# Designing an antibody Fv against a bacterial HPr protein

The target is the bacterial PTS HPr component phosphorylation site protein.

Target sequence (residues unprefixed): MTTEKILLASVNDVKDFVSAVTTANCDIDIAADRYVIDAKSIMGIFSLDLSKPLELRINSSDANEVDAVRQKISKFIIKD

Starting Fv (heavy chain H: and light chain L:, each numbered sequentially): VH: QVQLVESGPGRVKPSQTLSLTCTVSGDSSSSRRDAWNWIRQPAGKELEWIGRIFDRTGPVYNPSLKSRVTISVDRSKNEFSLTLNSVTAADTAVYFCGRWNDWKLSDYWGQGTLVTVSS VL: AIQMTQSPSTLSASVGDRVTITCRASQDISLLLAWYQQKPGKAPKLLIYDASTLQSGVPTRFSGSGSGTEFTLTISSLQPDDFASYYCQQIGRYTTFGRGTKVEIK

Co-folded model of the target and the binder:
Amino acid sequence: MTTEKILLASVNDVKDFVSAVTTANCDIDIAADRYVIDAKSIMGIFSLDLSKPLELRINSSDANEVDAVRQKISKFIIKD
Amino acid sequence: QVQLVESGPGRVKPSQTLSLTCTVSGDSSSSRRDAWNWIRQPAGKELEWIGRIFDRTGPVYNPSLKSRVTISVDRSKNEFSLTLNSVTAADTAVYFCGRWNDWKLSDYWGQGTLVTVSS
Amino acid sequence: AIQMTQSPSTLSASVGDRVTITCRASQDISLLLAWYQQKPGKAPKLLIYDASTLQSGVPTRFSGSGSGTEFTLTISSLQPDDFASYYCQQIGRYTTFGRGTKVEIK
């Protein structure tokens, strides 16, 4: 399992993010506070507090698959 | 094949609590990506979204109603409910429940139930 | 909250007419807009989601366009079954409907 810290600051960010992760074959989750939701679910994402950074969890052991997802969502990834 | 049926009293007195239940039946199992909604429509007026409950995140409410509304789910009975406190005549409307699928944004609505607030 | 300004409020048309209904959002909602048809005494019926994607079973004379803040529902050739009220809906954390457009027989 690979984790990234992301920020989804606008409606366009959410739409673009979901479009990108939906193309992945692996399970991808978002953790926020006490909730873990399917990253491919736009209603799940809108049910989270988006003012804060979120933890993205890419559930794949295939390094090429992880890298492909990371590349597609790279503009949402943030550093500490 | 999925059917949603609203049930509850058709008349509620002012200042009391409106309570409705949506019963879900049919051959479709619920999905992690379904949102369960309450919507209302006063006669001849616009649709107003009341709130939704989504798996694993709890309910989200229309801010204009948040202080008076509670939505909950009983997964063992495949039901979800609406409670609206301190009703007035302005709360008279047809109340719909709905299941909105993430990938198609809306899929099923109940037929609606009229609730009249009067003494 | 995002407000939806829908116009016109009422539209008179004849069978065969091209009908255009617009919705404007108070802020950018990307493509997260749906269109519904509602007949008296009935629940709304989904026509279009994601601004332009036609729901299964909806006739192809219905089409949607737009993104961001400006959206349009078009009926290319109005049929008798199309005399109804139409609503746009924005999708987000909070959901807002337009006030509706009643399409009446001329």

Every structure and outcome here is a computer prediction, with nothing measured in a lab.

## Round 1

Q: If I change L:serine 30 to methionine, does predicted binding go down?

A: Yes, it drops. In CDR-L1, L:Ser30 hydrogen-bonds to target Asn12, whereas methionine lies against target Lys15. The bond from L:Asp28 to Asn12 also goes, as do the L:Asp50 salt bridge and L:Leu32 contact with Lys15. The longer, nonpolar side chain seems to unsettle this polar patch, and serine stays.

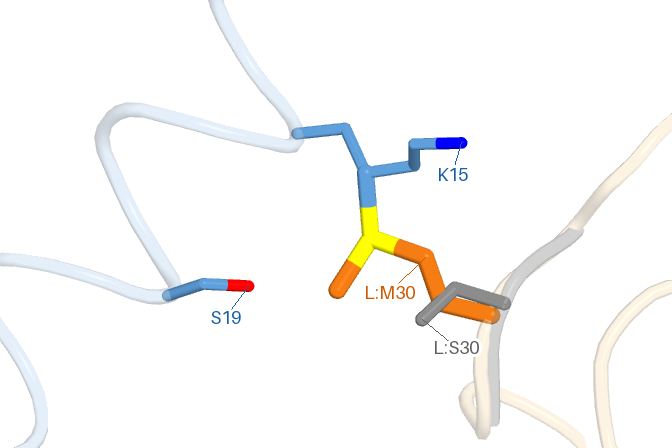
L:serine 30 (gray) to methionine (orange) near target Lys15 and Ser19 (blue), with the old binder overlaid on the new pose. Dashes in these pictures mark polar contacts in a single prediction; the text counts only contacts that most of the models share.

## Round 2

Q: Is the L:isoleucine 91 to methionine variant worse at binding than the best design so far?

A: Yes, it is predicted to be worse. L:Ile91 in CDR-L3 rests against target Met43. Methionine also reaches Ile42 and Phe46, while L:Leu32 loses Lys15. The wider contact does not explain the drop, though a flexible side chain may cost more to hold still than a branched one. Isoleucine stays.

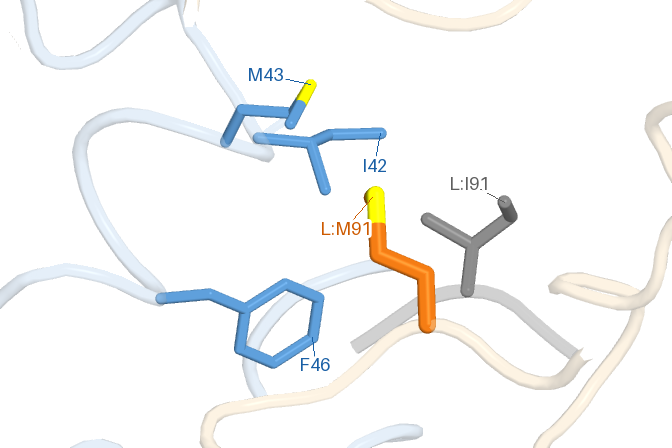
L:isoleucine 91 to methionine, with target Ile42, Met43 and Phe46.

## Round 3

Q: Tell me plainly, does H:arginine 33 to histidine help or harm binding?

A: Neither, really, in the prediction. H:Arg33 in CDR-H1 forms a salt bridge with target Asp38 and touches Lys40 and Ser41. Histidine, shorter and mostly uncharged, keeps only Ser41, which suggests the salt bridge adds little overall. The change is not kept.

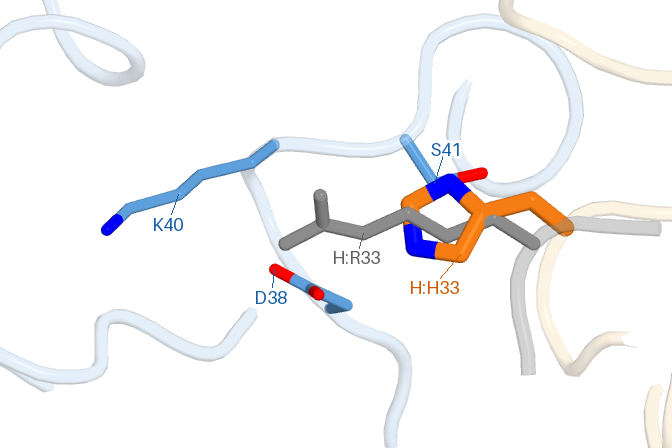
H:arginine 33 to histidine, with target Asp38, Lys40 and Ser41.

## Round 4

Q: Does H:glycine 58 to proline make a poorer binder than the best design so far?

A: No, it makes a better predicted binder. H:Gly58 in CDR-H2 has no lasting contact with the target, while proline sits against target Tyr35. Proline rings pair well with aromatic ones, and the restricted backbone may also steady the loop. This change is carried forward.

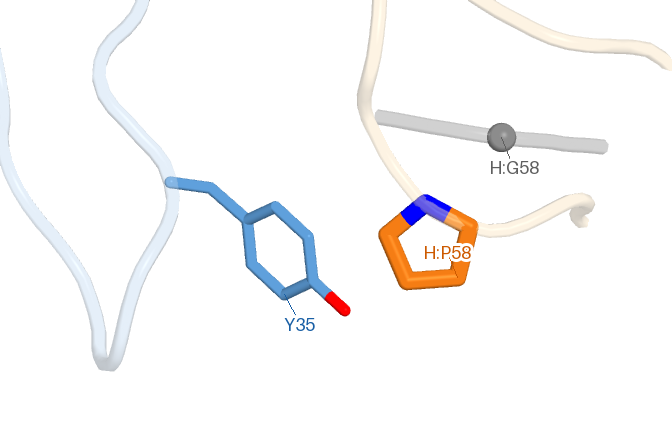
H:glycine 58 to proline, with target Tyr35.

## Round 5

Q: Can you tell me whether binding gets worse or better with L:glycine 92 to valine?

A: Worse, by the prediction. L:Gly92 in CDR-L3 only grazes target Met43 and Phe46. Valine presses against Val11 and Phe46, and L:Arg93 gains a hydrogen bond to the Ser47 backbone. However, H:Arg52 loses its bond to the Phe46 backbone, and H:Phe54 leaves Ile37 and Ser41. The added bulk may shift how the target sits. Glycine stays.

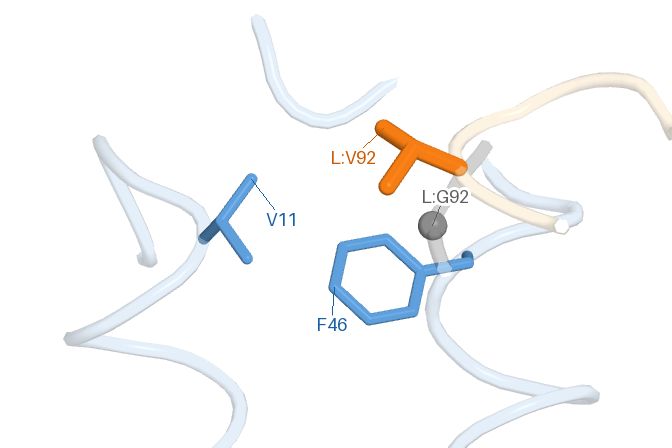
L:glycine 92 to valine, with target Val11 and Phe46.

## Round 6

Q: Does L:glycine 92 to asparagine weaken binding?

A: Yes, predicted binding falls sharply. Asparagine replaces glycine's faint contacts with a firmer one to target Phe46, and nothing else is lost, so the contacts do not explain so large a fall. A polar amide may suit these hydrophobic surroundings poorly, but nonpolar valine also does harm. The change is dropped.

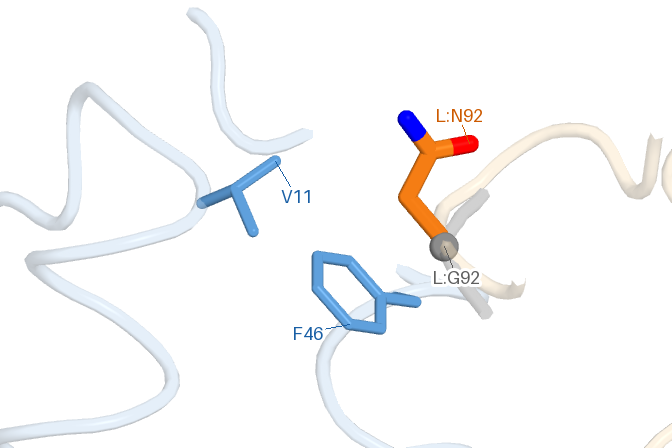
L:glycine 92 to asparagine, with target Val11 and Phe46.

## Round 7

Q: So if I change L:glycine 92 to alanine, does predicted binding go down?

A: Yes, it drops steeply. The new methyl group meets target Phe46, while H:Phe54 loses Ser41 and L:Leu31 loses Lys15. Such a cost for so small an addition suggests that the loop needs either the free space or a backbone shape that glycine adopts easily. Glycine remains.

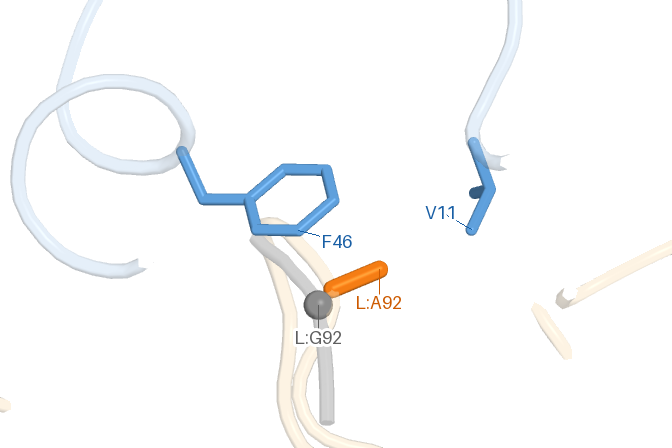
L:glycine 92 to alanine, with target Val11 and Phe46.

## Round 8

Q: Is the H:threonine 57 to serine variant worse at binding than the best design so far?

A: Yes, it is predicted to be far worse. Both residues touch target Tyr35 from CDR-H2, and serine adds a hydrogen bond to the Val36 backbone. Elsewhere, H:Arg32 gains a salt bridge with Asp27, H:Pro58 meets Arg34, and L:Arg93 bonds to the Ser47 backbone.

Against that, H:Arg52 loses its bond to the Phe46 backbone, and H:Phe54 loses Ile37 and Ser41. Threonine's methyl group may hold the loop in a position worth more than the new contacts. Threonine stays.

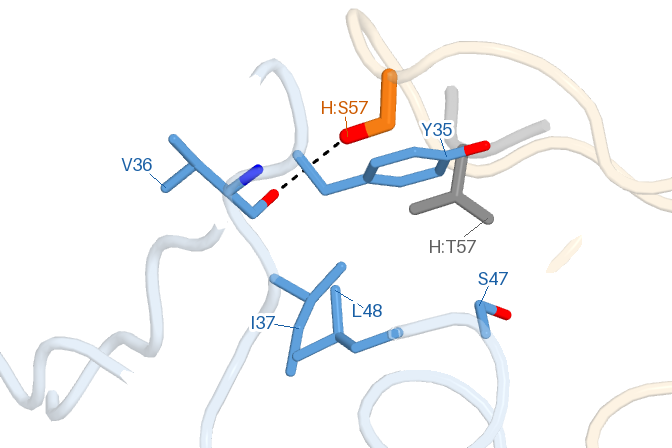
H:threonine 57 to serine, with target Tyr35, Val36, Ile37, Ser47 and Leu48.

## Round 9

Q: Plainly, does L:leucine 31 to isoleucine help or harm binding?

A: Neither, as modelled. Both side chains lean on target Lys15 from CDR-L1, as their similar size and chemistry would suggest. H:Asp102 gains contact with Ile42 and Met43, while L:Ile91 loses Met43. Leucine is retained.

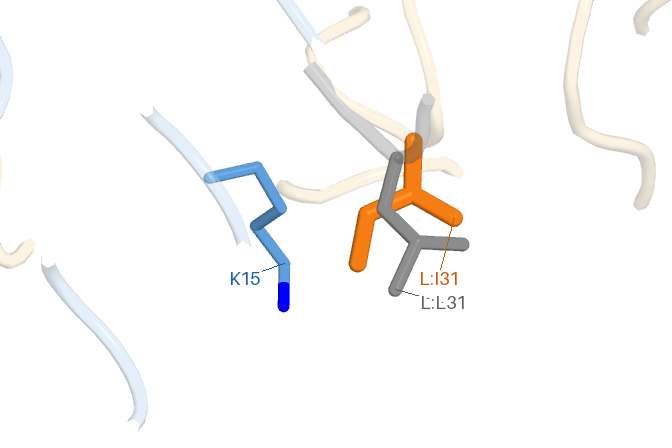
L:leucine 31 to isoleucine, with target Lys15.

## Round 10

Q: Is the L:serine 30 to aspartate variant a poorer binder than the best design so far?

A: Yes, a poorer predicted binder. Serine hydrogen-bonds to target Asn12 and touches both Asn12 and Lys15. Aspartate keeps only the Lys15 contact, with no salt bridge despite its charge. L:Asp28 again loses its bond to Asn12, while L:Leu31 loses Lys15 and H:Phe54 loses Ser41. Polarity alone appears insufficient here, and serine stays.

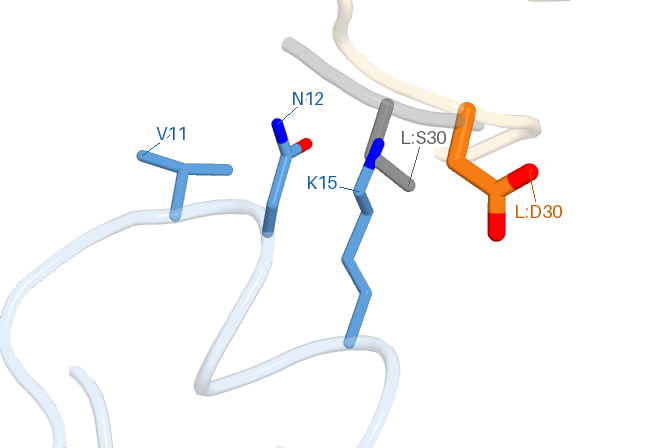
L:serine 30 to aspartate, with target Val11, Asn12 and Lys15.

## Round 11

Q: Does binding get worse or better with L:leucine 31 to glycine?

A: Most likely neither, going by the prediction. Glycine gives up leucine's contact with target Lys15, and L:Ile91 loses Met43. Together with the isoleucine result, this suggests that the side chain of L:Leu31 contributes little. The change is not carried forward.

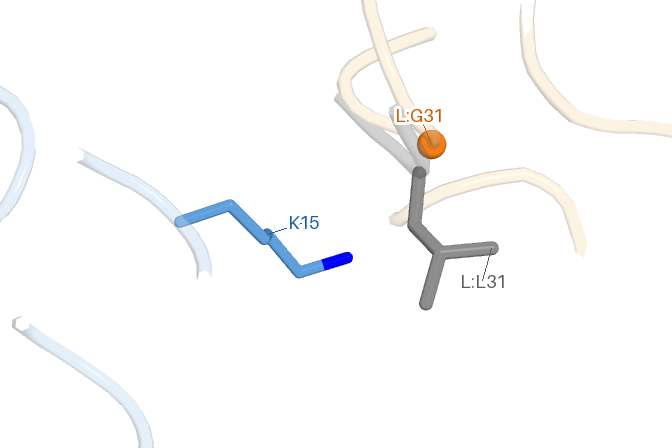
L:leucine 31 to glycine, with target Lys15.

## Round 12

Q: Does L:serine 30 to leucine weaken binding?

A: Yes, the predicted loss is large. Leucine touches target Val11, Asn12 and Lys15 but cannot make serine's hydrogen bond. L:Asp28 loses its own bond to Asn12, and L:Ile91 loses Met43. Methionine, aspartate and leucine are all larger than serine and all disrupt the bonding to Asn12, so size may be the shared problem. Serine remains.

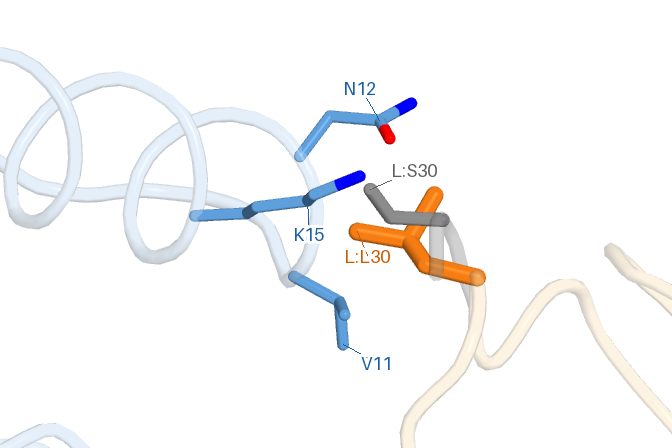
L:serine 30 to leucine, with target Val11, Asn12 and Lys15.

## Round 13

Q: If I change H:aspartate 102 to threonine, does predicted binding go down?

A: Yes, it drops. H:Asp102 in CDR-H3 hydrogen-bonds to target Ser41 and to the backbone of Ile42 and Met43. These lie at the start of a helix, where exposed backbone NH groups welcome a negative charge. Neutral threonine merely brushes Ile42, and the lost bonds probably account for the drop. H:Ala35 picks up Met43 as L:Ile91 loses it. The change is discarded.

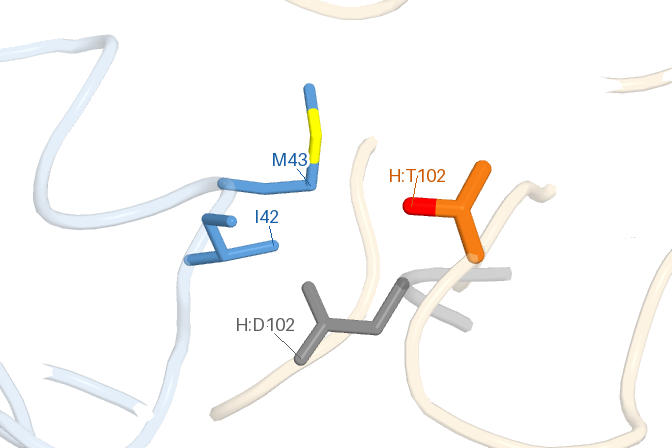
H:aspartate 102 to threonine near target Ile42 and Met43, with the old binder overlaid on the new pose.

## Round 14

Q: Is the H:proline 58 to threonine variant worse at binding than the best design so far?

A: Yes, it is computed to be worse. Threonine still touches target Tyr35, so the contacts alone do not explain it. Proline's advantage over both glycine and threonine may come from its ring shape or its rigidity. Proline stays.

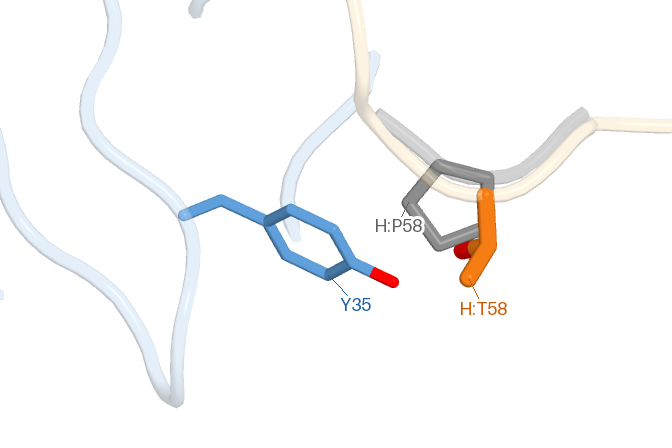
H:proline 58 to threonine, with target Tyr35.

## Round 15

Q: Tell me plainly, does L:glycine 92 to leucine help or harm binding?

A: It harms predicted binding greatly. Like valine, leucine reaches target Val11 and Phe46, while H:Arg52 loses its Phe46 backbone bond and H:Phe54 loses Ile37 and Ser41. New contacts from H:Asp102 to Ile42 and Met43, and from L:Arg93 to the Ser47 backbone, do not compensate. The position seems intolerant of side chains, and glycine is kept.

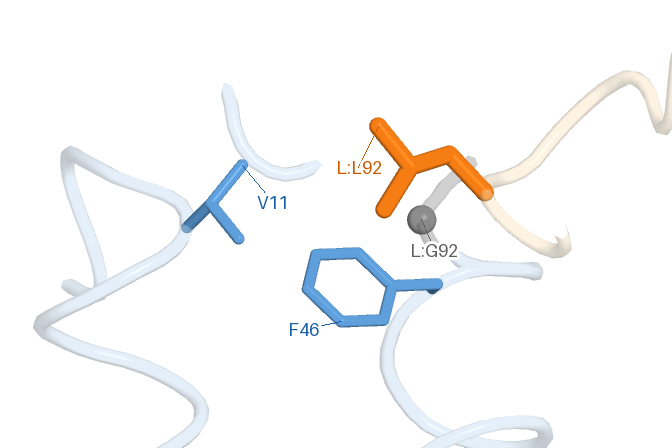
L:glycine 92 to leucine, with target Val11 and Phe46.

## Round 16

Q: Does H:aspartate 102 to phenylalanine make a poorer binder than the best design so far?

A: Yes, it is expected to bind less well. The aromatic ring cannot replace the hydrogen bonds to target Ser41, Ile42 and Met43, and it finds no stable contact of its own. H:Ala35 again gains Met43, which apparently cannot make up for the missing carboxylate. The change is dropped.

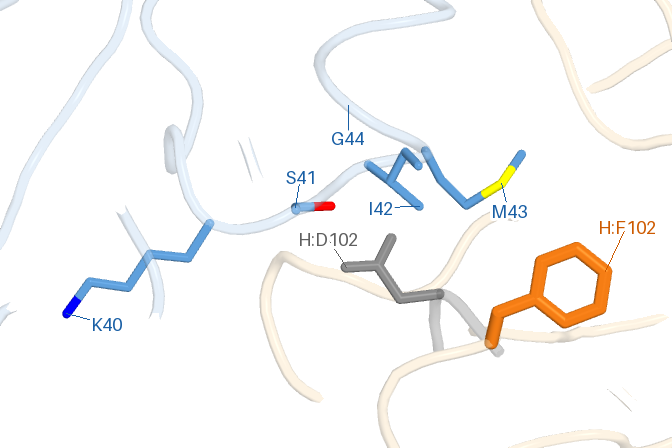
H:aspartate 102 to phenylalanine, with target Lys40 through Gly44.

## Round 17

Q: Can you tell me whether binding gets worse or better with H:arginine 32 to aspartate?

A: Worse, as modelled. H:Arg32 in CDR-H1 forms a salt bridge with target Asp29 and touches Asp38. Aspartate holds neither contact and is plausibly repelled by these acids. H:Phe54 loses Ile37, L:Leu31 loses Lys15 and L:Ile91 loses Met43, although H:Asp102 gains contact with Ile42 and Met43. Arginine stays.

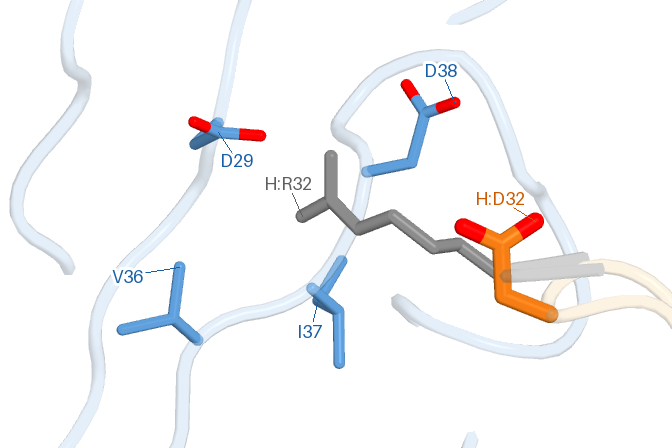
H:arginine 32 to aspartate, with target Asp29, Val36, Ile37 and Asp38.

## Round 18

Q: Does H:aspartate 102 to glutamate weaken binding?

A: No, it strengthens predicted binding. Glutamate keeps the hydrogen bonds to target Ser41 and the Ile42 and Met43 backbone, and it also lies against Met43. H:Arg33 gains a hydrogen bond to Ser41, H:Thr57 meets Ser47, and L:Asp28 settles against Asn12. Meanwhile, H:Arg32 lets go of Asp29 and Asp38, and H:Phe54 loses Ile37.

The extra carbon may let the carboxylate cap the helix while the surrounding loops sit more comfortably. This change is kept.

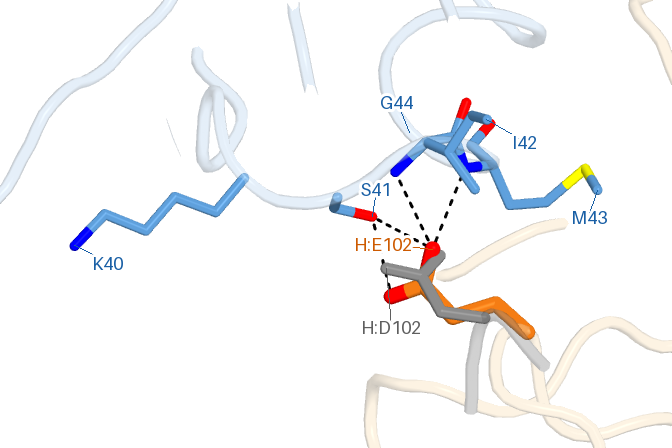
H:aspartate 102 to glutamate, with target Lys40 through Gly44.

## What this target wants from a binder

The best design overall combines H:glycine 58 to proline with H:aspartate 102 to glutamate. It is predicted to bind far better than the starting Fv, and its interface is modelled with confidence.

Final sequence: VH: QVQLVESGPGRVKPSQTLSLTCTVSGDSSSSRRDAWNWIRQPAGKELEWIGRIFDRTPPVYNPSLKSRVTISVDRSKNEFSLTLNSVTAADTAVYFCGRWNEWKLSDYWGQGTLVTVSS VL: AIQMTQSPSTLSASVGDRVTITCRASQDISLLLAWYQQKPGKAPKLLIYDASTLQSGVPTRFSGSGSGTEFTLTISSLQPDDFASYYCQQIGRYTTFGRGTKVEIK

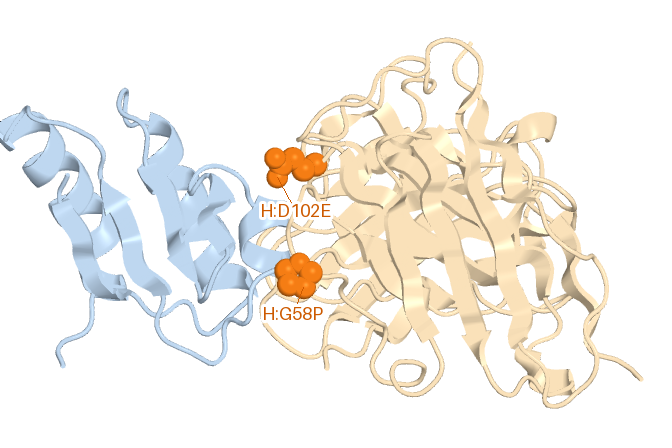
The final complex, with the target pale blue, the binder pale orange, and the changed side chains H:Pro58 and H:Glu102 as orange spheres.

The predictions favor a carboxylate at H:102, facing the helix that begins just after target Ser41. Glutamate does better than aspartate, while threonine and phenylalanine lose the hydrogen bonds. In CDR-H2, they favor proline at H:58 against Tyr35, and threonine over serine at H:57.

H:Arg52, H:Phe54, H:Val60, L:Leu32 and L:Arg93 cover much of the target's stretch from Ile42 to Leu48 through nonpolar contacts and hydrogen bonds. They appear to carry much of the interface, though no round tests them directly.

In the light chain, the predictions favor glycine at L:92, a small serine at L:30 beside Asn12 and Lys15, and isoleucine over methionine at L:91. Serine's hydrogen bond is absent from the final model, so its size may matter more than that bond. L:31 and H:33 tolerate the replacements tried.

The predictions argue against an acid at H:32, near the target's aspartates, and against adding bulk at L:30 or L:92, even when the larger side chain touches more of the target.